# Fitting a minibinder to the UPF0147 protein RBG13Loki_4075

An aromatic tyrosine, set on a helix among mostly polar and charged neighbours, marks the site studied here on the archaeal UPF0147 protein RBG13Loki_4075. The binder is a 92-residue minibinder. All structures and effects on binding are computed rather than measured.

Target sequence: MPRQTKTSKAAEAQKAIDNTVYMLDLIISDNQVPRNIRRTADEAKTALQNAKETPAVRASNAISLLDDLSNDPNCPVHTRTQIYQALSHLETIQD

Starting binder: DKKEKYIKEAEKLLEELEEELEEHGQEDLEEVVDEVRDIMYEAIETKDYFKYIREFFKFIREAKRKYKLSREIRQELIELILFLIRVAIEDQ

Predicted structure:
């Protein structure tokens, strides 16, 4: 039997999405972060909020964008750690 | 020396992962512990934290596809990578 119920899994996924959006908003609002990085963080946030997709698909799209940012040599160190923290939350989302 | 402190903290977290594997009947996944241990030790020894954080994310994604990891095991893996991220912040 018990595996997570559908309602519990959805609640946990939403919590992980909310935590990720919070971290992305820190990046988006930080004027010391290069504009291209802030813009891609905003795209990842938009992907996470796309209600037409499942949480797993939203997470997958956001992870792809954030992986690209984590490899950007112009990404400041503090921003790179925020990206990794966001990625950690997204990795908790199953299916 | 901070390396010794970080190694001891990493070992404690690795023991917790091993305990979770035992509790969930997934002892056959000891290779997961071995790979995570290697990543953690290399990150702390070399101080190339971002390289090994990226390798850790790759490994978590591979393990999730390759194995049927319980939720508790997945959460332990995330706690380990969050620890490494914290070390990267502190050891700057």
């Amino acid at each position: 039997m018990p595996r997570q119920t559908k309602t519990s899994k959805a609640a946990e996924a939403q919590k992980a999405i909310d935590n990720t959006v919070y971290m992305l908003d820190l990046i988006i609002s930080d004027n010391q972060v290069p504009r291209n990085i802030r813009r891609t963080a905003d795209e990842a946030k938009t992907a996470l909020q796309n209600a037409k997709e499942t949480p797993a698909v939203r997470a997958s799209n956001a992870i792809s964008l954030l992986d690209d940012l984590s490899n950007d040599p112009n990404c400041p160190v503090h921003t790179r750690t925020q990206i990794y923290q966001a990625l950690s939350h997204l990795e908790t989302i199953q299916d | 020396d901070k390396k010794e402190k970080y190694i001891k903290e990493a070992e404690k977290l690795l023991e917790e992962l091993e305990e979770e594997l035992e509790e969930h009947g997934q002892e056959d996944l000891e290779e997961v512990v071995d790979e995570v241990r290697d990543i953690m030790y290399e990150a702390i020894e070399t101080k190339d934290y971002f390289k090994y954080i990226r390798e850790f994310f790759k490994f978590i994604r591979e393990a999730k596809r390759k194995y049927k990891l319980s939720r508790e095991i997945r959460q332990e893996l995330i706690e380990l990578i969050l620890f490494l991220i914290r070390v990267a912040i502190e050891d700057q």

At the start, binder helix 3 places F50, I53, R54 and F57 against target Y84, while binder R61 forms salt bridges with target D67 and E91, and binder K64 also pairs with that glutamate. Binder helix 4 lays I78, L82, I85 and I89 along the target stretch from T81 to T92.

Mutations are always in the binder. Each mutant is built from and compared with the working design, meaning the best so far.

## I85->F

Q: In which direction is I85->F predicted to shift affinity for the target?

A: Downward; affinity likely drops sharply. On helix 4, I85 rests against target Y84 and Q85. With phenylalanine there, no reliable complex is predicted, so its contacts are unknown. Both side chains are hydrophobic, which suggests the ring is the wrong size or shape for the space. The starting binder remains the working design.

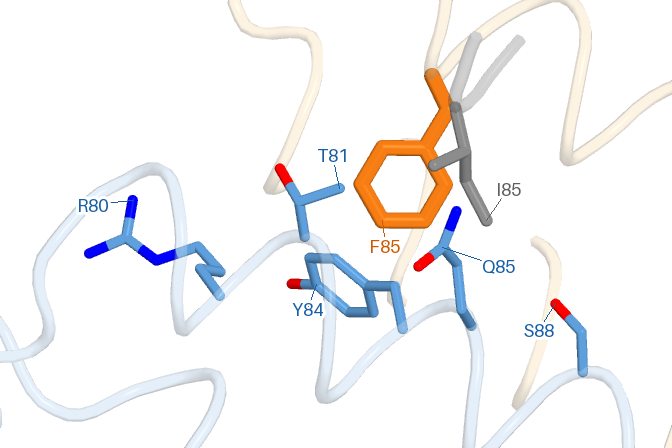
I85->F near target Y84 and Q85, with the old side chain gray, the new one orange and target residues blue. Only one of the repeated predictions is pictured each time, with dashes for its possible hydrogen bonds; the text goes by what most predictions agree on, which may be fewer bonds.

## F50->Y + R61->A + L82->S

Q: How does F50->Y + R61->A + L82->S alter the modelled interaction with the target?

A: It is greatly diminished. Beforehand, F50 lies against target V77, R80, T81 and Y84, R61 pairs with target D67 and E91, and L82 meets target S88. The mutant cannot be placed with confidence. Alanine cannot form salt bridges, serine offers little packing and tyrosine adds a hydroxyl, but their separate effects are unknown. None is kept.

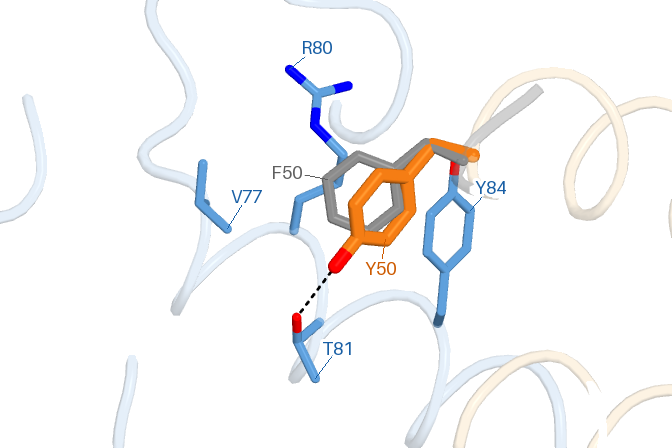
F50->Y beside target V77, R80, T81 and Y84.

## I78->V

Q: Weaker or stronger in prediction: the binder with I78->V?

A: Stronger. On helix 4, I78 touches target S88 and T92. Valine, one carbon smaller, keeps both and also meets target E91. The shorter branch may let the helices settle together more comfortably. V78 enters the working design.

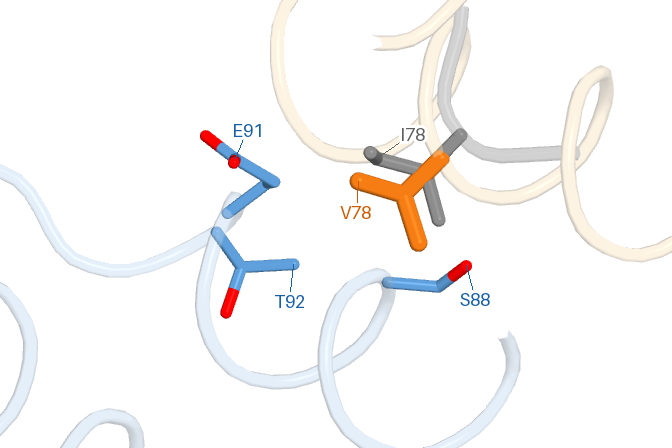
I78->V with target S88, E91 and T92.

## R54->K + E72->P

Q: Which way is R54->K + E72->P expected to move affinity?

A: Upward; affinity likely rises. On helix 3, R54 leans on target Y84 but sits near the like charge of target R80. Lysine keeps the tyrosine contact and hydrogen-bonds to target N71, perhaps holding its charge in a better place. Position 72, on helix 4, has no lasting target contact before or after, though proline could contribute through the binder's shape. Both mutations are carried forward.

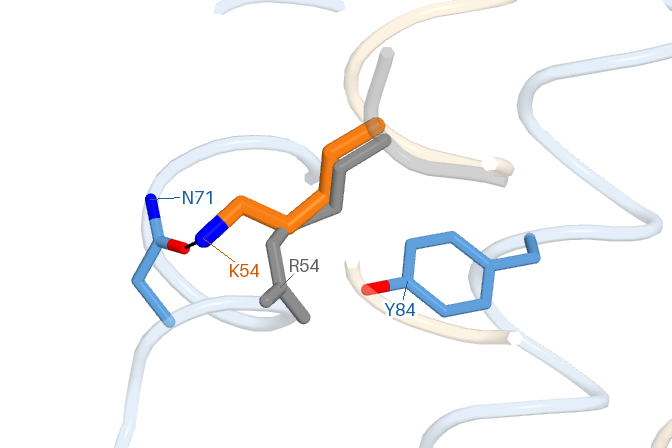
R54->K with target N71 and Y84.

## F50->Q + K54->L + F57->S

Q: What does F50->Q + K54->L + F57->S do to the computed interaction?

A: It is much diminished. All three original side chains lie against target Y84, and without them the binder shifts. Q50 only grazes target V77, L54 lies on target N71 and P73, and S57 hydrogen-bonds to target Y84 and the backbone of target S70.

Binder V78 and I81 now reach the tyrosine, but binder I53 leaves it, and binder R61 loses its salt bridge to target D67. Removing two aromatic rings and the lysine together plausibly unseats helix 3. The mutant is dropped.

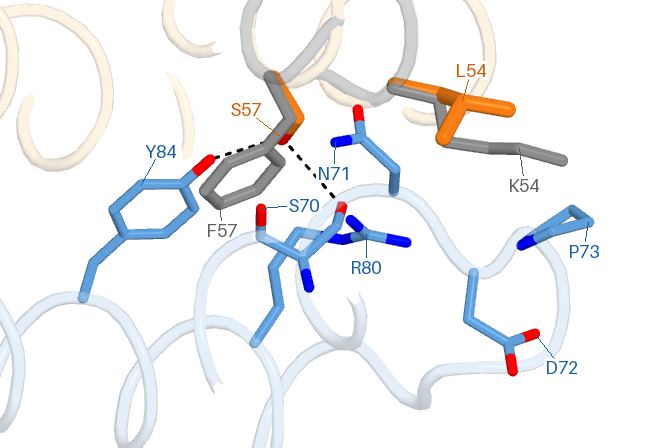
F57->S + K54->L near target S70, N71, P73 and Y84, with the old binder laid onto the new pose.

## L82->F

Q: Is predicted binding weaker or stronger with L82->F?

A: Far weaker. In the working design, L82 on helix 4 contacts target Q85 and S88. Phenylalanine keeps these and reaches target H89. Elsewhere, binder I60 leaves target E91, and target Q94 loses a hydrogen bond to the backbone of binder K64 while gaining one to binder R74. The ring may wedge the helices out of their preferred fit despite its added contact. Leucine stays.

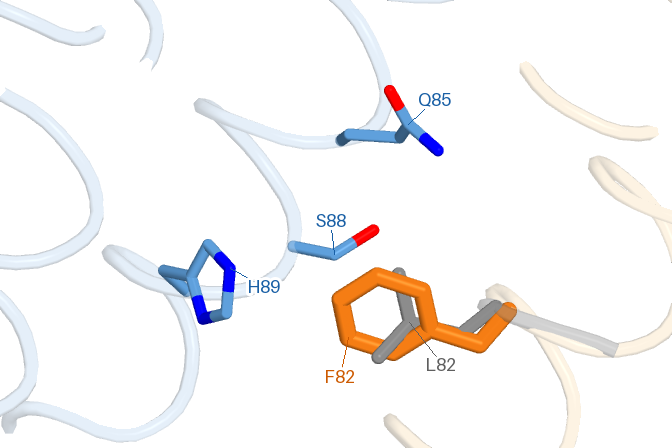
L82->F against target Q85, S88 and H89.

## K54->L + R61->V + L69->S

Q: In which direction does K54->L + R61->V + L69->S shift predicted affinity?

A: Steeply downward. K54 had bonded to target N71, R61 had paired with target D67 and E91, and loop residue L69 had brushed target Q94. No dependable arrangement emerges for the mutant. Putting hydrocarbon in place of two positive groups that face polar and acidic partners is a plausible cause, though no mutation is isolated. The working design stands.

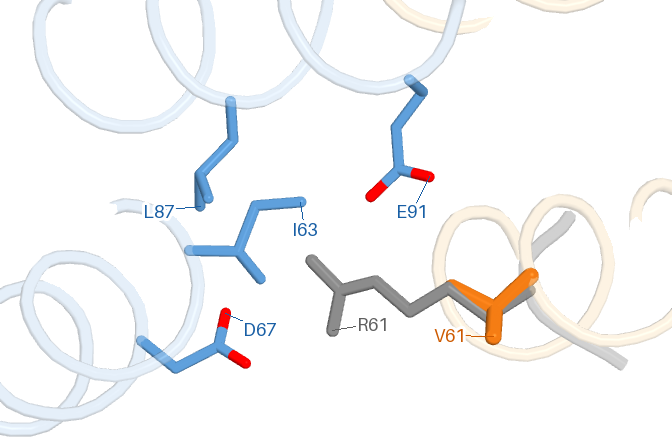
R61->V near target I63, D67, L87 and E91, with the mutant laid onto the earlier design's pose.

## R74->L

Q: How does R74->L alter the modelled interaction?

A: It leaves it essentially unaltered. On helix 4, R74 hydrogen-bonds to the backbone of target T92 and touches target Q94. Leucine rests against both, while binder R71 takes up the backbone bond and binder K64 loses bonds to target I93 and Q94. These exchanges appear to balance. The mutation is not adopted here.

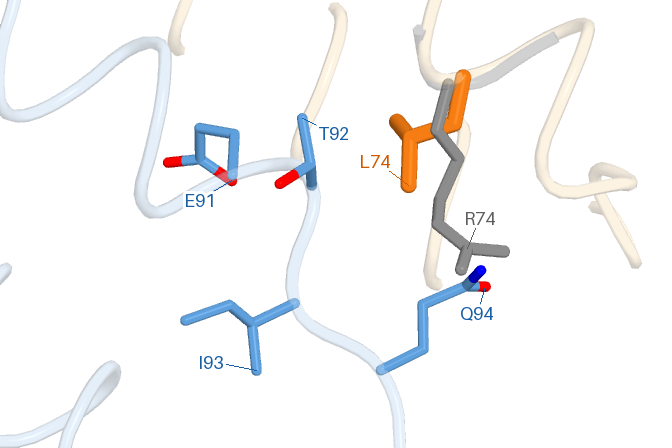
R74->L beside target E91, T92, I93 and Q94.

## F50->D + R71->Q + R74->L

Q: Weaker or stronger, as computed: the binder with F50->D + R71->Q + R74->L?

A: Stronger. Aspartate trades the broad packing of F50 for a salt bridge with target R80 and a hydrogen bond to target Y84. On helix 4, R71 had touched target E12, whereas Q71 hydrogen-bonds to target Q94 and the backbone of target T92. L74 again lies against those last two residues.

Since R74->L alone changes little, the gain probably involves the new polar pairings at 50, 71 or both. All three mutations join the working design.

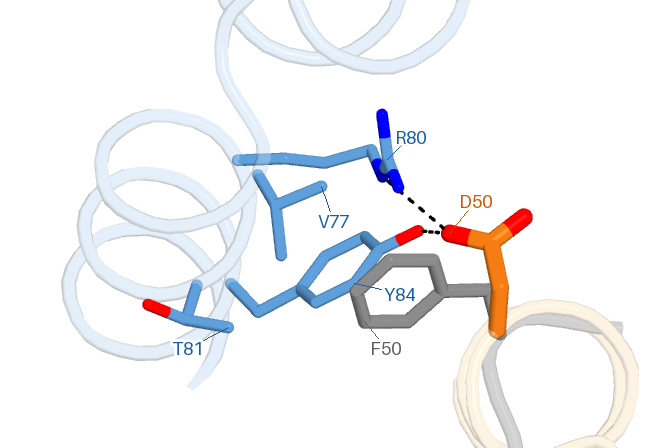
F50->D with target V77, R80, T81 and Y84.

## S70->P + D91->N

Q: Which way is S70->P + D91->N predicted to move affinity?

A: Neither way; affinity is likely about unchanged. Loop position 70 only skims target Q94 as serine or proline, and binder position 91 on helix 4 has no steady partner in either form. A new contact between binder Q92 and target V77 brings no evident benefit. Neither mutation is kept.

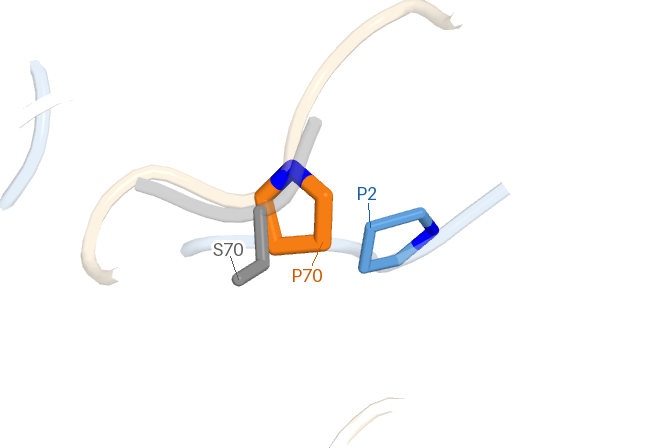
S70->P near target P2.

## S70->G + L74->V + V78->K

Q: How does S70->G + L74->V + V78->K affect the predicted interaction?

A: It leaves it much the same. Each replacement inherits the old contacts: G70 grazes target Q94, V74 meets target T92 and Q94, and K78 meets target S88 and T92. Lysine is long but flexible, so its carbon chain may supply the packing while its charge escapes toward water. The working design is unchanged.

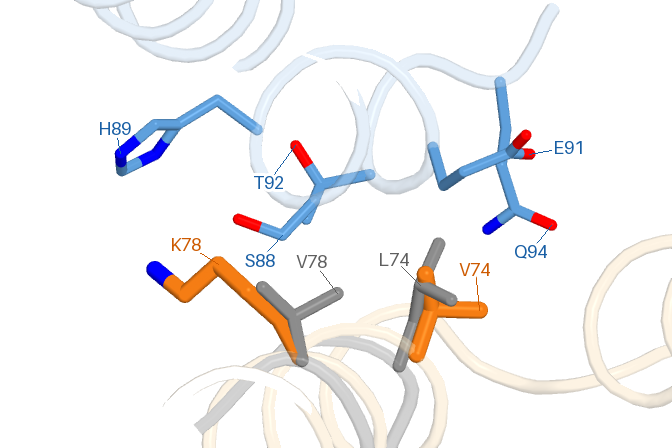
V78->K + L74->V with target S88, H89, E91, T92 and Q94.

## V78->F

Q: Is binding expected to be weaker or stronger with V78->F?

A: Much weaker. Phenylalanine keeps valine's contacts with target S88 and T92 and adds target E91, but the backbone of binder L69 loses its hydrogen bond to target Q94. The space seems tight: valine outperforms isoleucine, and a rigid ring presumably cannot bend aside as lysine can. Valine stays.

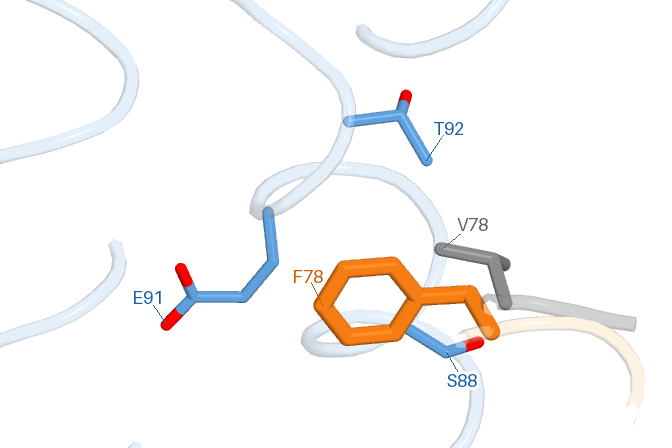
V78->F against target S88, E91 and T92.

## D28->K + D48->E

Q: In which direction does D28->K + D48->E shift computed affinity?

A: Neither direction; it stays about level. Both positions lie in loops without sustained target contact before or after, which probably explains why even a charge reversal matters so little. The pair is set aside.

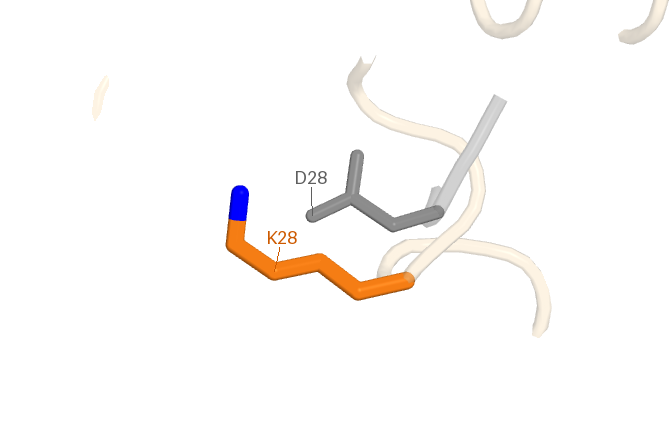
D28->K, with no target residue close enough to be drawn.

## K54->V + L74->Q

Q: What does K54->V + L74->Q do to the modelled interaction?

A: It is greatly diminished. V54 lacks lysine's hydrogen bond to target N71 and scarcely reaches target Y84. Q74 gives up leucine's packing against target T92 and only brushes target Q94. Binder L69 and Q71 also lose their bonds to target Q94 and T92, respectively. Two parts of the interface loosen at once, so neither mutation can be blamed alone. Both are dropped.

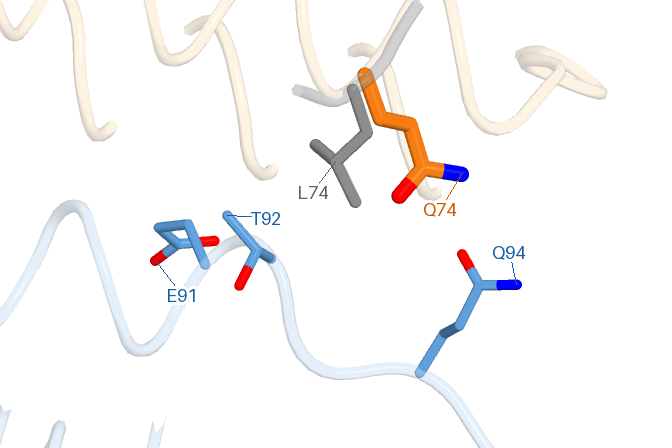
L74->Q beside target E91, T92 and Q94.

## L69->F + Q75->N

Q: Weaker or stronger in prediction: the binder with L69->F + Q75->N?

A: Neither. Loop position 69 bonds to target Q94 through its backbone, and phenylalanine preserves that bond. On helix 4, Q75 rests on target T92, while the shorter asparagine only skims it and target E12, apparently at little cost. The working design stands.

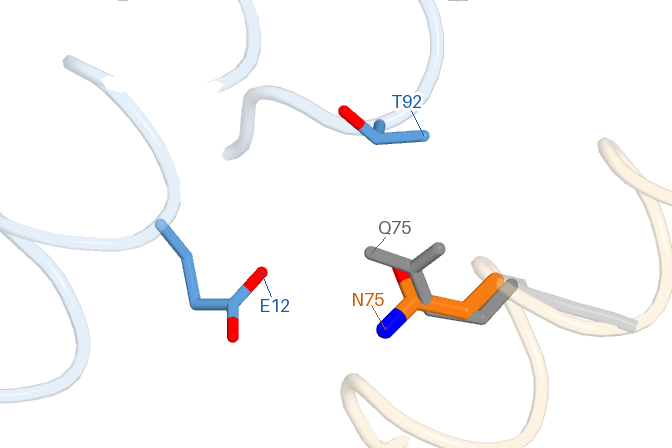
Q75->N near target E12 and T92.

## F57->E + K68->Y

Q: Which way is F57->E + K68->Y expected to move affinity?

A: Downward; affinity likely falls a long way. F57 nestles among target Y84, L87, S88 and E91, whereas loop residue K68 has no regular partner. The mutant yields no trustworthy complex. Glutamate would remove the ring and put negative charge beside target E91, making it the likelier cause, although it is not tested alone. Neither mutation is kept.

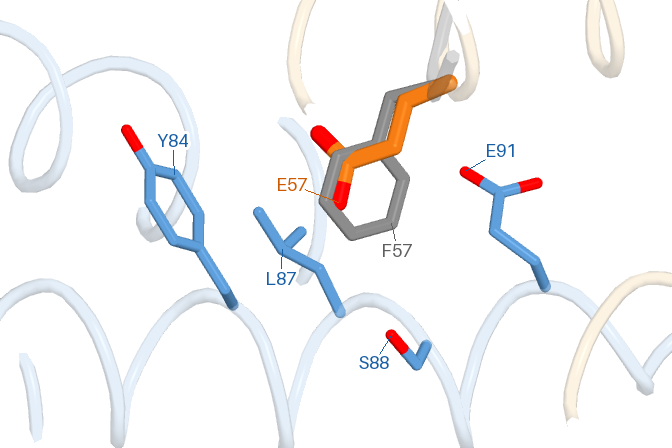
F57->E among target Y84, L87, S88 and E91, with the mutant laid onto the earlier design's pose.

## The final design

The best design carries F50->D + R54->K + R71->Q + E72->P + R74->L + I78->V. It is predicted to bind far better than the starting binder, and its interface is modelled with confidence.

Final binder: DKKEKYIKEAEKLLEELEEELEEHGQEDLEEVVDEVRDIMYEAIETKDYDKYIKEFFKFIREAKRKYKLSQPILQELVELILFLIRVAIEDQ

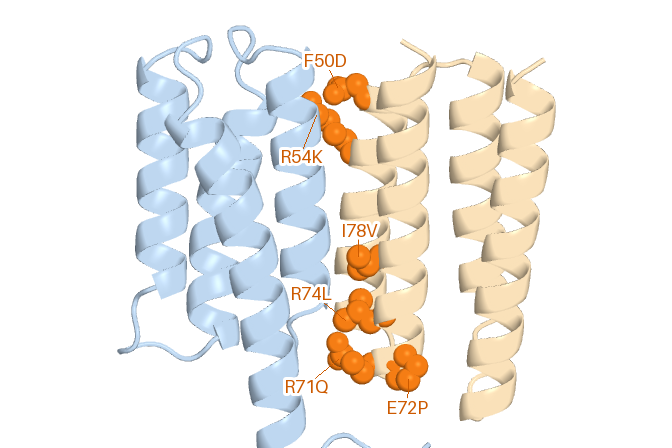
The whole final complex, with the target pale blue, the binder pale orange and side chains that differ from the start as orange spheres.

## What this target wants from a binder

The predictions favor hydrophobic packing around target Y84 and along its helix, supplied by binder I53, F57, V78, L82, I85 and I89. Modest aliphatic side chains suit positions 78, 82 and 85, where phenylalanine alone causes a large predicted loss each time.

Around this core they favor matched polar partners: binder D50 for target R80 and Y84, binder K54 for target N71, binder R61 for target D67 and E91, and binder K64 for the same glutamate. At the target's C-terminus, binder Q71 supplies hydrogen bonds, while binder position 74 tolerates arginine, leucine or valine. Most of these preferences are inferred from contacts and combined mutations, so they are less certain.

The predictions argue against crowding helix 4 with rings and, more tentatively, against making F57 polar or making K54 or R61 hydrophobic. The loop changes tested away from the interface offer little predicted benefit.